# Side chains at the interface of a minibinder and a DUF47 protein

The target is a DUF47 family protein from Halostella.

Target sequence: MAETVHADALADTVTEFLSALVDGTDLLRTAAETYGTDPAAFDRAVDRLCRLESRCDELVADIRRSVTDEMPPSFARPYLFSGGLVEVVVAADRVVSTAETVAKELSAMRPDLDDAVLAGLRQMSWHAHDATRHLAAVFEGSVFDDPDETEFEKNSVADVEDTLSAVRRLERDCDATKYDLIRRAFDGGTTAEALAVRELVVTMDEVANAAEDAADDLASLRAKAV

Starting minibinder: MEKVIERLKEIFSEEQLKKIFALMAEDDGKFKRDLEKAIEEGDEVRADFLLMSKAINAIHILYHEGKIEFSEEQIERFKKLFNEVIDKYIKKRR

Co-folded model of the target and the binder:
């Protein structure tokens, strides 16, 4: 009775957290798309992303509290809703905090980006967003599975692995784009301009890296649960 | 600077710690690689986070399976330590 109520509340908080991850990277993508073309929309996206990151901090704190308040555990899946859950959630939180950093650096530096650099940065933001969507989908499936339901119906191993492979591929694409943009920036501009581009693309790539790290943590957690 | 292992020794008995550490040692190679990397990089905050995440997991399993008992004081001290470690880790990554 009380155990079911606590599990439902935690699941609701995790659901809101996962939605915030996806929305945060979508706001980052919007900031990259509007930079240089719609200053008002850019400023709004950055502001919304900052507020969303603050909300993520609150949600992480709530999830952490739920794990520590349930000693002894009352969750249906104690191996999932313990230290492993906190590890995955903290890793996933880096997605939004890093996305906020990219947006704030764009806003603070206001660099003059050539069209190819800007197009590459936008592509990277899309890859990071898509990686985050895949992460959220796998994570949601892992948290909400009813232990009484068959694995075939809810969380086939093949579907999970396909999703994790997509995250890894998107990060590799993001990483390759990063190095292409760094090379381009150092070919043409001043050193100061090139270093600004490097800072932005390295930090943008870290959004995708954060999604991949969280996906790897989740995969490890799911393997132990079987 | 305070190490998580030393703090756990202040909370739990040697018999309790033996069971906790044994279960933590059964973890997969990812934890071991991540911890070794954190130690090599001198990232004590991350190392503490990784250890605490495995410690709470081991404690939950042992308690759930009826293999270990804790006093209310031990549980409260552990929860405080866990939150201190997690707070430091989250702040460092900002």
């Amino acid at each position: 009775m009380a155990e079911t109520v606590h599990a439902d509340a935690l699941a609701d908080t995790v659901t809101e957290f996962l939605s915030a991850l996806v929305d945060g990277t979508d706001l980052l993508r919007t900031a990259a798309e509007t930079y240089g073309t719609d200053p008002a929309a850019f400023d709004r996206a950055v502001d919304r992303l900052c507020r969303l990151e603050s909300r993520c901090d609150e949600l992480v704190a709530d999830i952490r509290r739920s794990v520590t308040d349930e000693m002894p555990p009352s969750f249906a899946r104690p191996y999932l809703f313990s230290g492993g859950l906190v590890e995955v959630v903290v890793a996933a939180d880096r997605v939004v905090s890093t996305a906020e950093t990219v947006a704030k650096e764009l806003s603070a530096m206001r660099p003059d980006l050539d069209d190819a650099v800007l197009a590459g940065l936008r592509q990277m933001s899309w890859h990071a967003h898509d990686a985050t969507r895949h992460l959220a989908a796998v994570f949601e499936g892992s948290v909400f599975d009813d232990p009484d339901e068959t694995e075939f119906e809810k969380n086939s191993v093949a579907d999970v692995e396909d999703t994790l492979s997509a995250v890894r591929r998107l990060e590799r694409d993001c990483d390759a784009t990063k190095y292409d943009l760094i090379r381009r920036a150092f070919d043409g501009g001043t050193t100061a301009e090139a270093l600004a581009v490097r800072e932005l693309v390295v930090t943008m790539d870290e959004v995708a890296n954060a999604a991949e790290d969280a996906a790897d943590d989740l995969a490890s957690l799911r393997a132990k649960a079987v | 600077m305070e190490k998580v292992i030393e703090r756990l020794k202040e909370i739990f008995s040697e018999e309790q710690l033996k069971k906790i550490f044994a279960l933590m040692a059964e973890d997969d190679g990812k934890f071991k690689r991540d911890l070794e990397k954190a130690i090599e990089e001198g990232d004590e905050v991350r190392a503490d986070f990784l250890l605490m995440s495995k410690a709470i997991n081991a404690i939950h399993i042992l308690y759930h399976e009826g293999k270990i008992e804790f006093s209310e004081e031990q549980i409260e001290r552990f929860k405080k330590l866990f939150n201190e470690v997690i707070d430091k880790y989250i702040k460092k990554r900002r």

Every structure and outcome here is a computed prediction, and none has been checked by experiment.

## The target's Met71 loop and neighbouring helices

The first mutant has tryptophan in place of Ile75, in the binder's fifth helix, and this is predicted to strengthen binding. Isoleucine rests only against target Met71. The larger indole spans target Thr68, Met71 and Pro73, and the tryptophan hydrogen-bonds to the backbone of target Thr68 and Glu70. That apparently outweighs the loss of Met71 contact by binder His60 and Phe78. This mutant becomes the incumbent, the design on which further mutations are made.

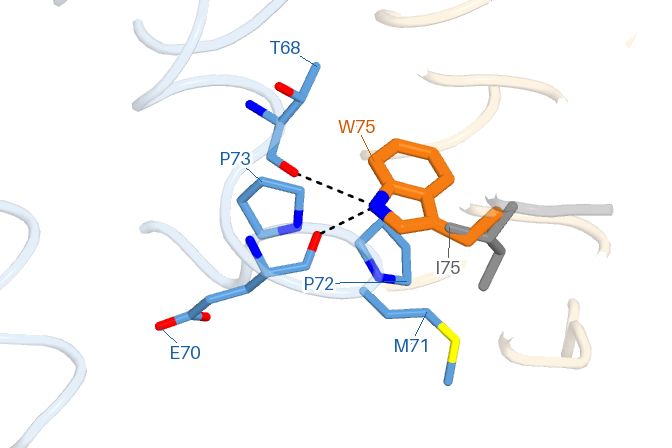
Tryptophan in place of Ile75 near target Thr68, Met71 and Pro73, with the old side chain gray, the new one orange and target residues blue. Only one of the repeated predictions is pictured each time, with dashes for its possible hydrogen bonds; only those that persist from model to model count as bonds in the text.

The mutant with histidine in place of Ser53 and tryptophan in place of His64, both in helix 4, looks like a long step backward in the prediction. The serine sits against target Glu87 and His64 against target Pro78, but the mutant cannot be placed reliably. Both replacements are bulkier, so crowding is plausible at either site.

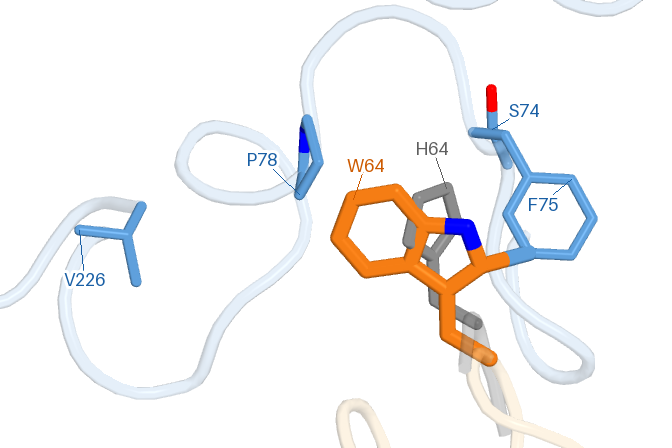
Tryptophan in place of His64, near target Phe75 and Pro78.

With leucine in place of Ile86 in helix 5, the binder is expected to bind far less tightly. Isoleucine leans on target Arg64, whereas leucine leaves no dependable model of the complex. The two are isomers, which suggests that the position of the branch matters here.

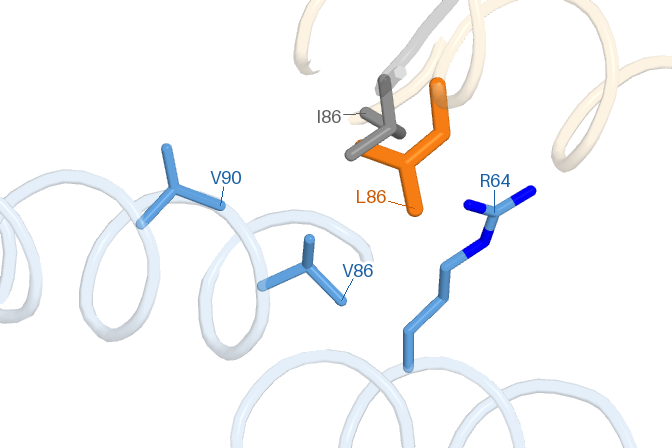
Leucine in place of binder Ile86, beside target Arg64, Val86 and Val90.

Tyrosine in place of Phe82, a turn earlier in that helix, is computed to be about neutral for binding. The ring keeps target Thr68 but lets go of target Val86, while binder Tyr63 picks up target Met71. The new hydroxyl finds no partner on the target, and the incumbent keeps phenylalanine.

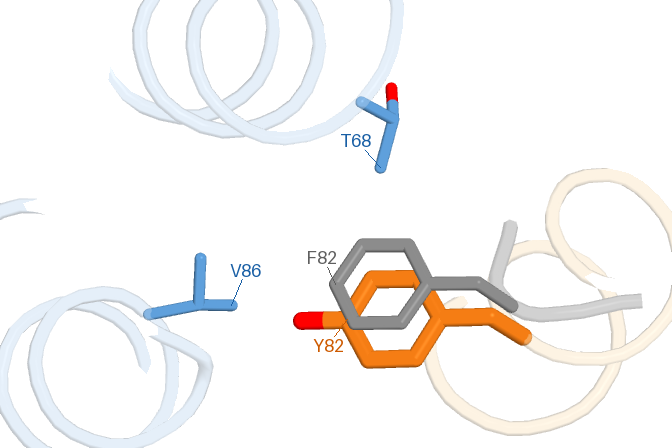
Tyrosine in place of Phe82, with target Thr68 and Val86.

If alanine is introduced in place of Ile90, the predicted verdict is severe impairment. This isoleucine, late in helix 5, meets target Val90, and without it the binder has no convincing placement. A methyl group is probably too short to maintain that hydrophobic contact.

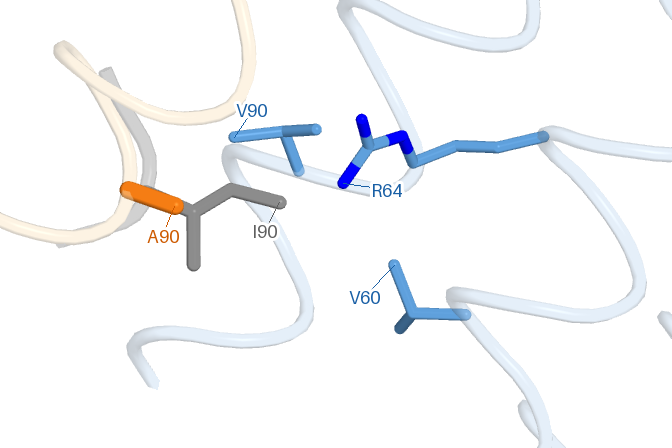
Alanine in place of binder Ile90, near target Val60, Arg64 and Val90.

Glutamine in place of Asp27, in a binder loop, together with asparagine in place of Ile90, greatly weakens modelled binding. In the incumbent, Asp27 forms a salt bridge with target Lys224 and Ile90 covers target Val90; the mutant's contacts are too uncertain to read. Losing the charge may hurt, though the alanine result suggests that losing the isoleucine could be enough.

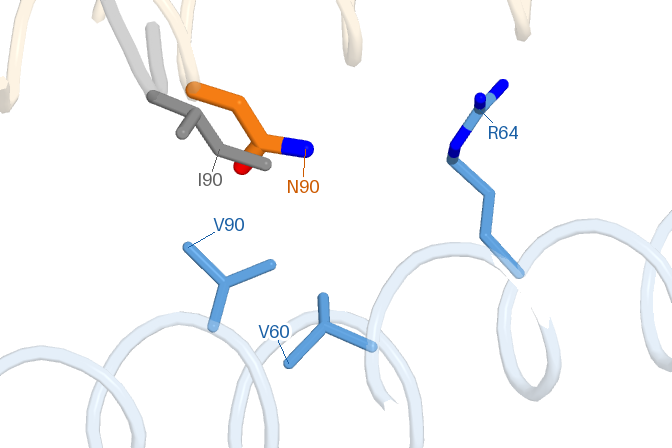
Asparagine in place of binder Ile90, near target Val60, Arg64 and Val90.

## Binder helix 4 and the C-terminus

Honestly, glycine in place of Ser53 looks like a major setback for predicted binding. Serine nestles against target Glu87, and with glycine no reliable arrangement emerges. Glycine removes the side chain and tends to loosen helices, so either effect could be responsible.

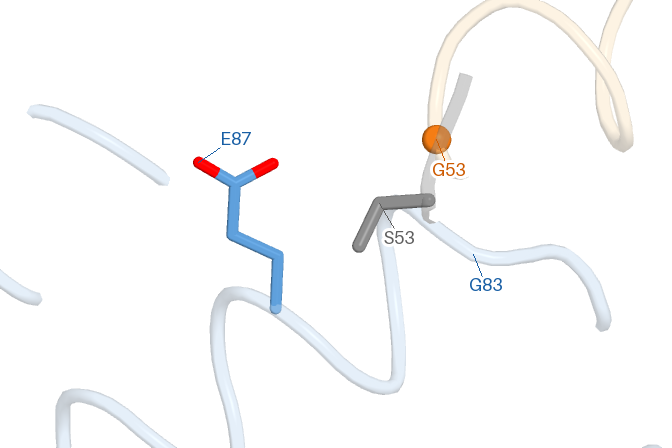
Glycine in place of Ser53, beside target Gly83 and Glu87.

With threonine in place of Ile61 in helix 4 and arginine in place of Trp75, the binder is expected to bind less tightly. Isoleucine lies against target Tyr79, which threonine only grazes. Arginine merely brushes target Met71, giving up the tryptophan's broad packing and backbone hydrogen bonds. Polar contacts shift too: binder Ser53 gains hydrogen bonds to target Gly83 and Glu87, while binder Asn57 loses its bond to target Ser82. Both mutated sites lose packing, so neither can be blamed alone.

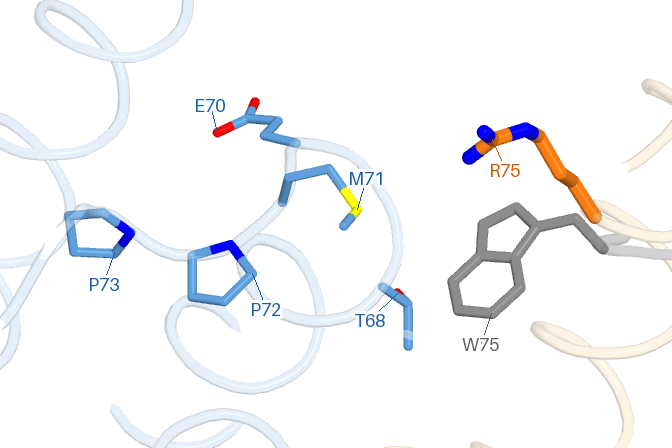
Arginine in place of Trp75, near target Thr68, Met71 and Pro73.

Methionine in place of Ile61, on its own, is a predicted loss for binding. The contact with target Tyr79 disappears and nothing lasting replaces it. Hydrophobicity alone seems insufficient; the stiffer, branched isoleucine may sit more steadily against this target loop.

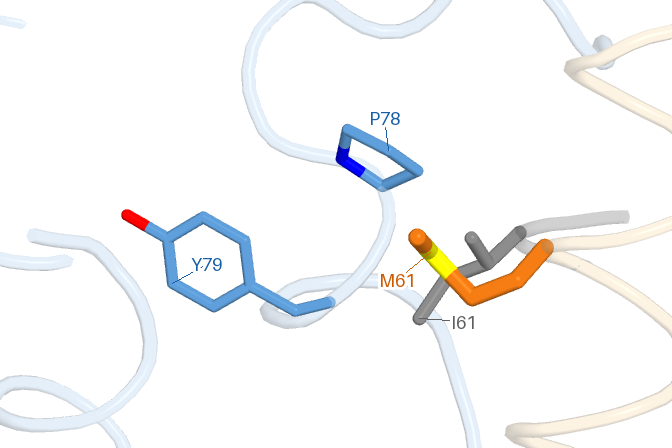
Methionine in place of Ile61, with target Pro78 and Tyr79.

If proline goes in place of Ile61 and alanine in place of the binder's terminal Arg94, the computed verdict is a steep decline. Ile61 meets target Tyr79, and Arg94 forms salt bridges with target Glu53, Asp57 and Asp93. The mutant gives no trustworthy complex. Proline may distort helix 4, and alanine cannot pair with the acidic cluster, but their shares cannot be separated. The incumbent still carries only the Trp75 mutation.

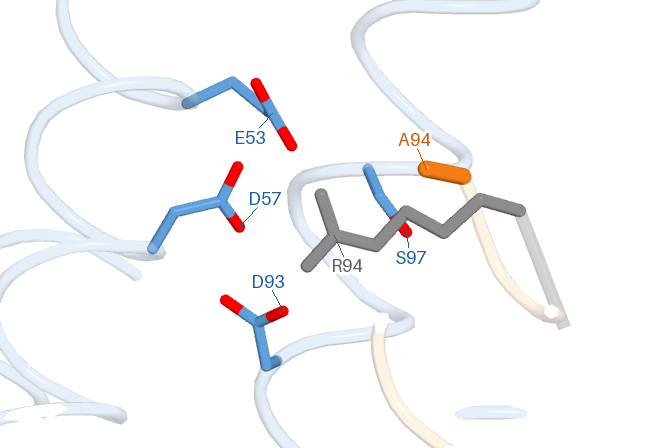
Alanine in place of binder Arg94, near target Glu53, Asp57 and Asp93.

## Around target Arg64, Thr68 and Glu87

Histidine in place of Asn83, in the binder's fifth helix, strengthens predicted binding. Asparagine hydrogen-bonds to target Arg64. The imidazole instead lies against that arginine and hydrogen-bonds to target Thr68, so a flat, polar ring seems to serve both neighbours. Binder His60 and Tyr63 also gain contact with target Met71, and binder Ile86 with target Val86. His83 joins the incumbent.

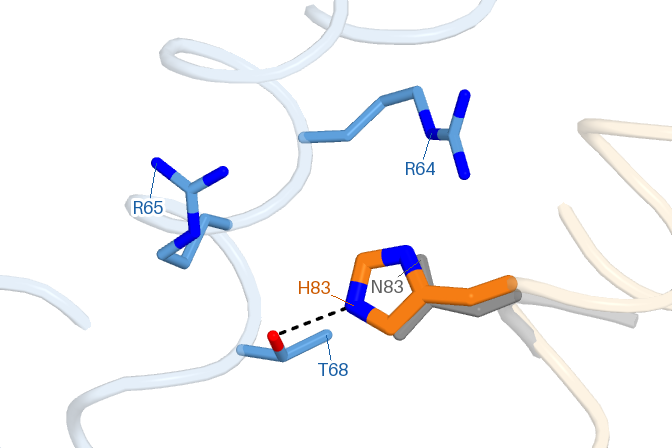
Histidine in place of Asn83, beside target Arg64 and Thr68.

The mutant with leucine in place of both Ile56 and Ile86 looks like a step backward in the model. In helix 4, Leu56 settles against target Ser82 and Gly83, which isoleucine only skims. Leu86 keeps target Arg64 and Val86, and binder His83 gains a hydrogen bond to that arginine, but binder Phe49 loses target Val90. Given its earlier showing alone, Leu86 is the likelier culprit.

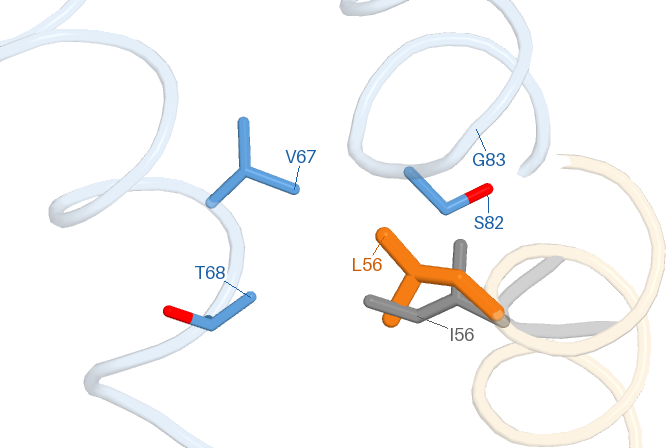
Leucine in place of Ile56, near target Thr68, Ser82 and Gly83.

With asparagine in place of Lys54 in helix 4 and leucine in place of Ile86, the binder is expected to bind much less tightly. Asparagine removes a positive charge close to target Lys224, which ought to help, and Leu86 retains the isoleucine's partners. However, binder Phe49 again loses target Val90, and binder His60 loses its packing with target Met71 and its hydrogen bond to target Ser82. Leu86 may be disturbing how the neighbouring helix sits, although this pair does not isolate it.

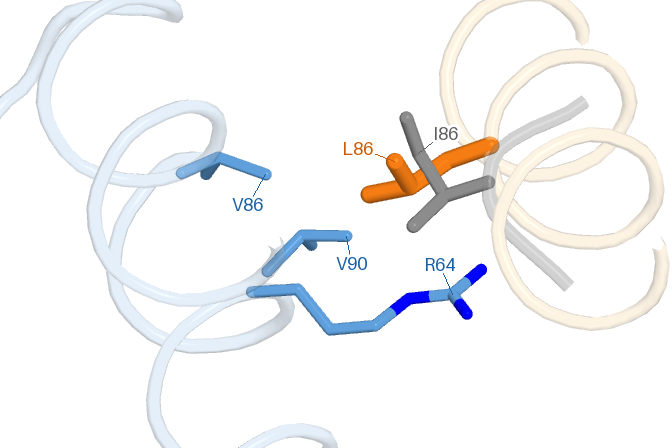
Leucine in place of binder Ile86, with target Arg64, Val86 and Val90.

Arginine in place of Phe82 is a heavy loss for computed binding. The phenyl ring lies across target Thr68 and Val86, while the arginine mutant finds no credible position on the target. Since tyrosine is tolerated, the site appears to accept an aromatic ring much more readily than a flexible, charged chain.

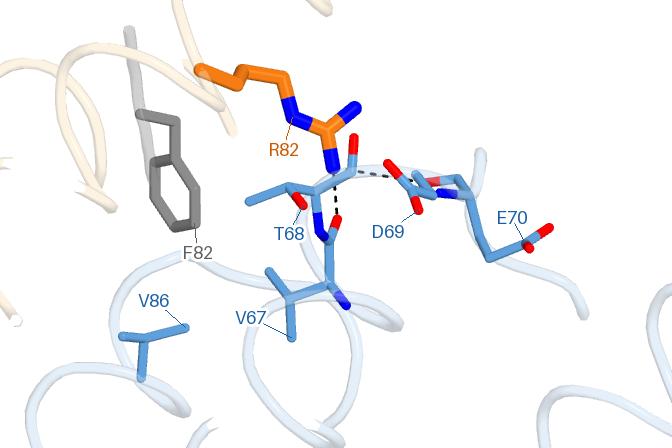
Arginine in place of Phe82, near target Thr68, Asp69 and Val86.

If alanine is introduced in place of Val45 and asparagine in place of Lys54, both in helix 4, the predicted verdict is improvement. Neither residue at binder position 45 holds a contact with the target. Asn54 removes the likely repulsion from target Lys224 and this time hydrogen-bonds to target Glu87, as binder Ser53 now does too. Binder His60 slips off target Met71, and binder Ile86 off target Val86. The polar changes offer the readiest explanation, though an indirect effect of Ala45 remains possible. Both mutations pass into the incumbent.

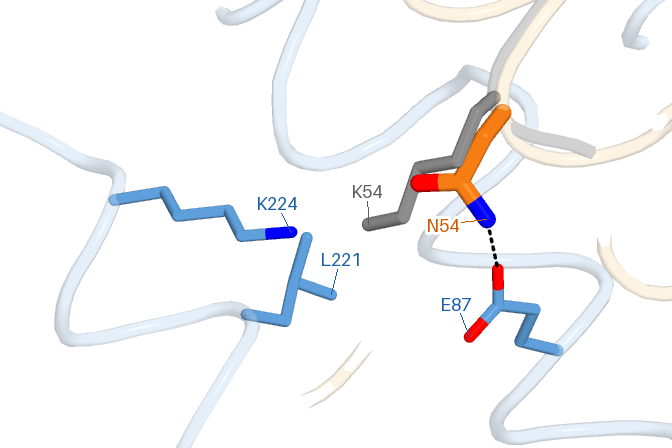
Asparagine in place of Lys54, with target Glu87 and Lys224.

Leucine in place of Ile56, now paired with valine in place of Ile86, strengthens modelled binding. Leu56 fits against target Thr68, Ser82 and Gly83, where isoleucine makes glancing contact at most. The new valine keeps target Arg64, and binder Phe49 gains target Val86. Valine, like isoleucine and unlike leucine, branches at the beta carbon, which may explain why this pairing fares better than the double leucine, although the incumbent has also changed since then. Both mutations are kept and share the credit.

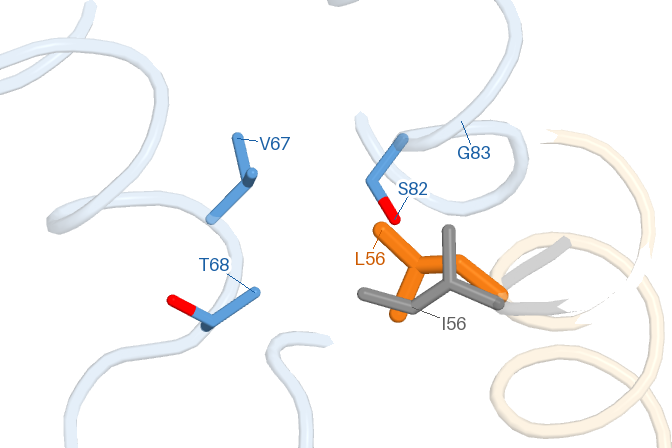
Leucine in place of Ile56, beside target Val67, Thr68, Ser82 and Gly83.

## The charged patches at target Asp217 and Arg94

The mutant with arginine in place of Lys30 in helix 3 and tyrosine in place of Arg93 in helix 5 looks like a step backward for predicted binding. Arg30 preserves the lysine's salt bridge to target Asp217 and its packing with target Asp216 and Ser220, adding a hydrogen bond to the Asp216 backbone. Tyr93 stays against target Arg94 and removes a pairing of like charges. These contacts do not explain the decline, and the incumbent stands.

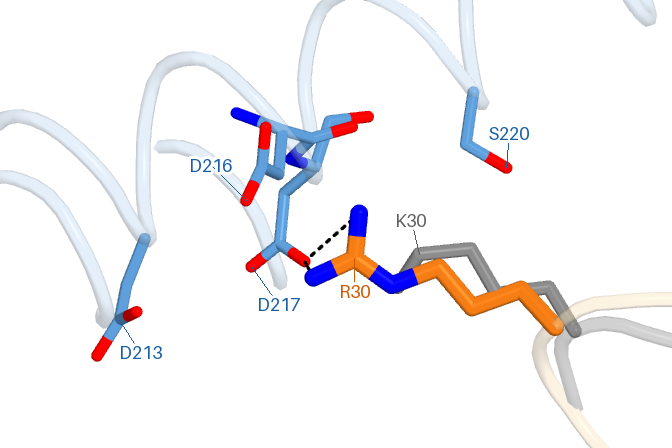
Arginine in place of Lys30, near target Asp216, Asp217 and Ser220.

## The whole interface

The best design carries Ala45, Asn54, Leu56, Trp75, His83 and Val86. It is predicted to bind far better than the starting minibinder, and its interface is modelled with confidence.

Final sequence: MEKVIERLKEIFSEEQLKKIFALMAEDDGKFKRDLEKAIEEGDEARADFLLMSNALNAIHILYHEGKIEFSEEQWERFKKLFHEVVDKYIKKRR

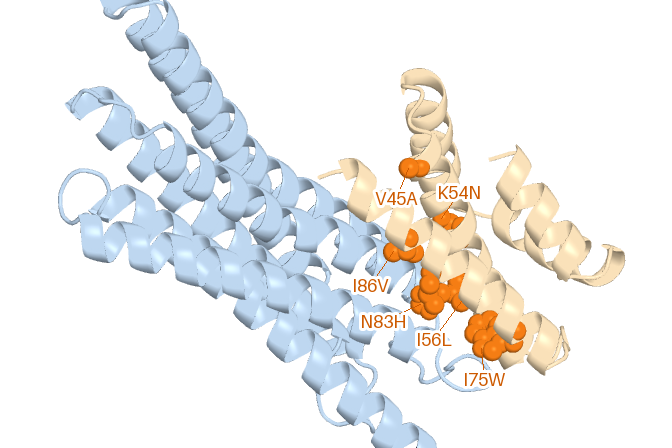
The final complex, with the target pale blue, the binder pale orange and the side chains that differ from the start as orange spheres.

Along binder helix 5, the predictions favor tryptophan at 75 against target Thr68 and Met71, an aromatic ring at 82, and histidine at 83 bridging target Arg64 and Thr68. They also favor a beta-branched residue at 86 and isoleucine at 90 against target Val90. Along helix 4, they favor the small polar Ser53 and Asn54 facing target Glu87, leucine at 56, and isoleucine at 61, which in the final model rests on target Phe81. The support for binder Asn54, Leu56 and Val86 comes only from paired mutations.

Salt bridges complete the modelled interface: binder Asp27 with target Lys224, binder Lys30 with target Asp217, binder Asp87 with target Arg64, and binder Arg94 with the target's acidic cluster, though none is tested alone. The clearest things to avoid in the binder, by these predictions, are glycine at 53, methionine at 61, arginine at 82, leucine at 86 and a loss of hydrophobic bulk at 90.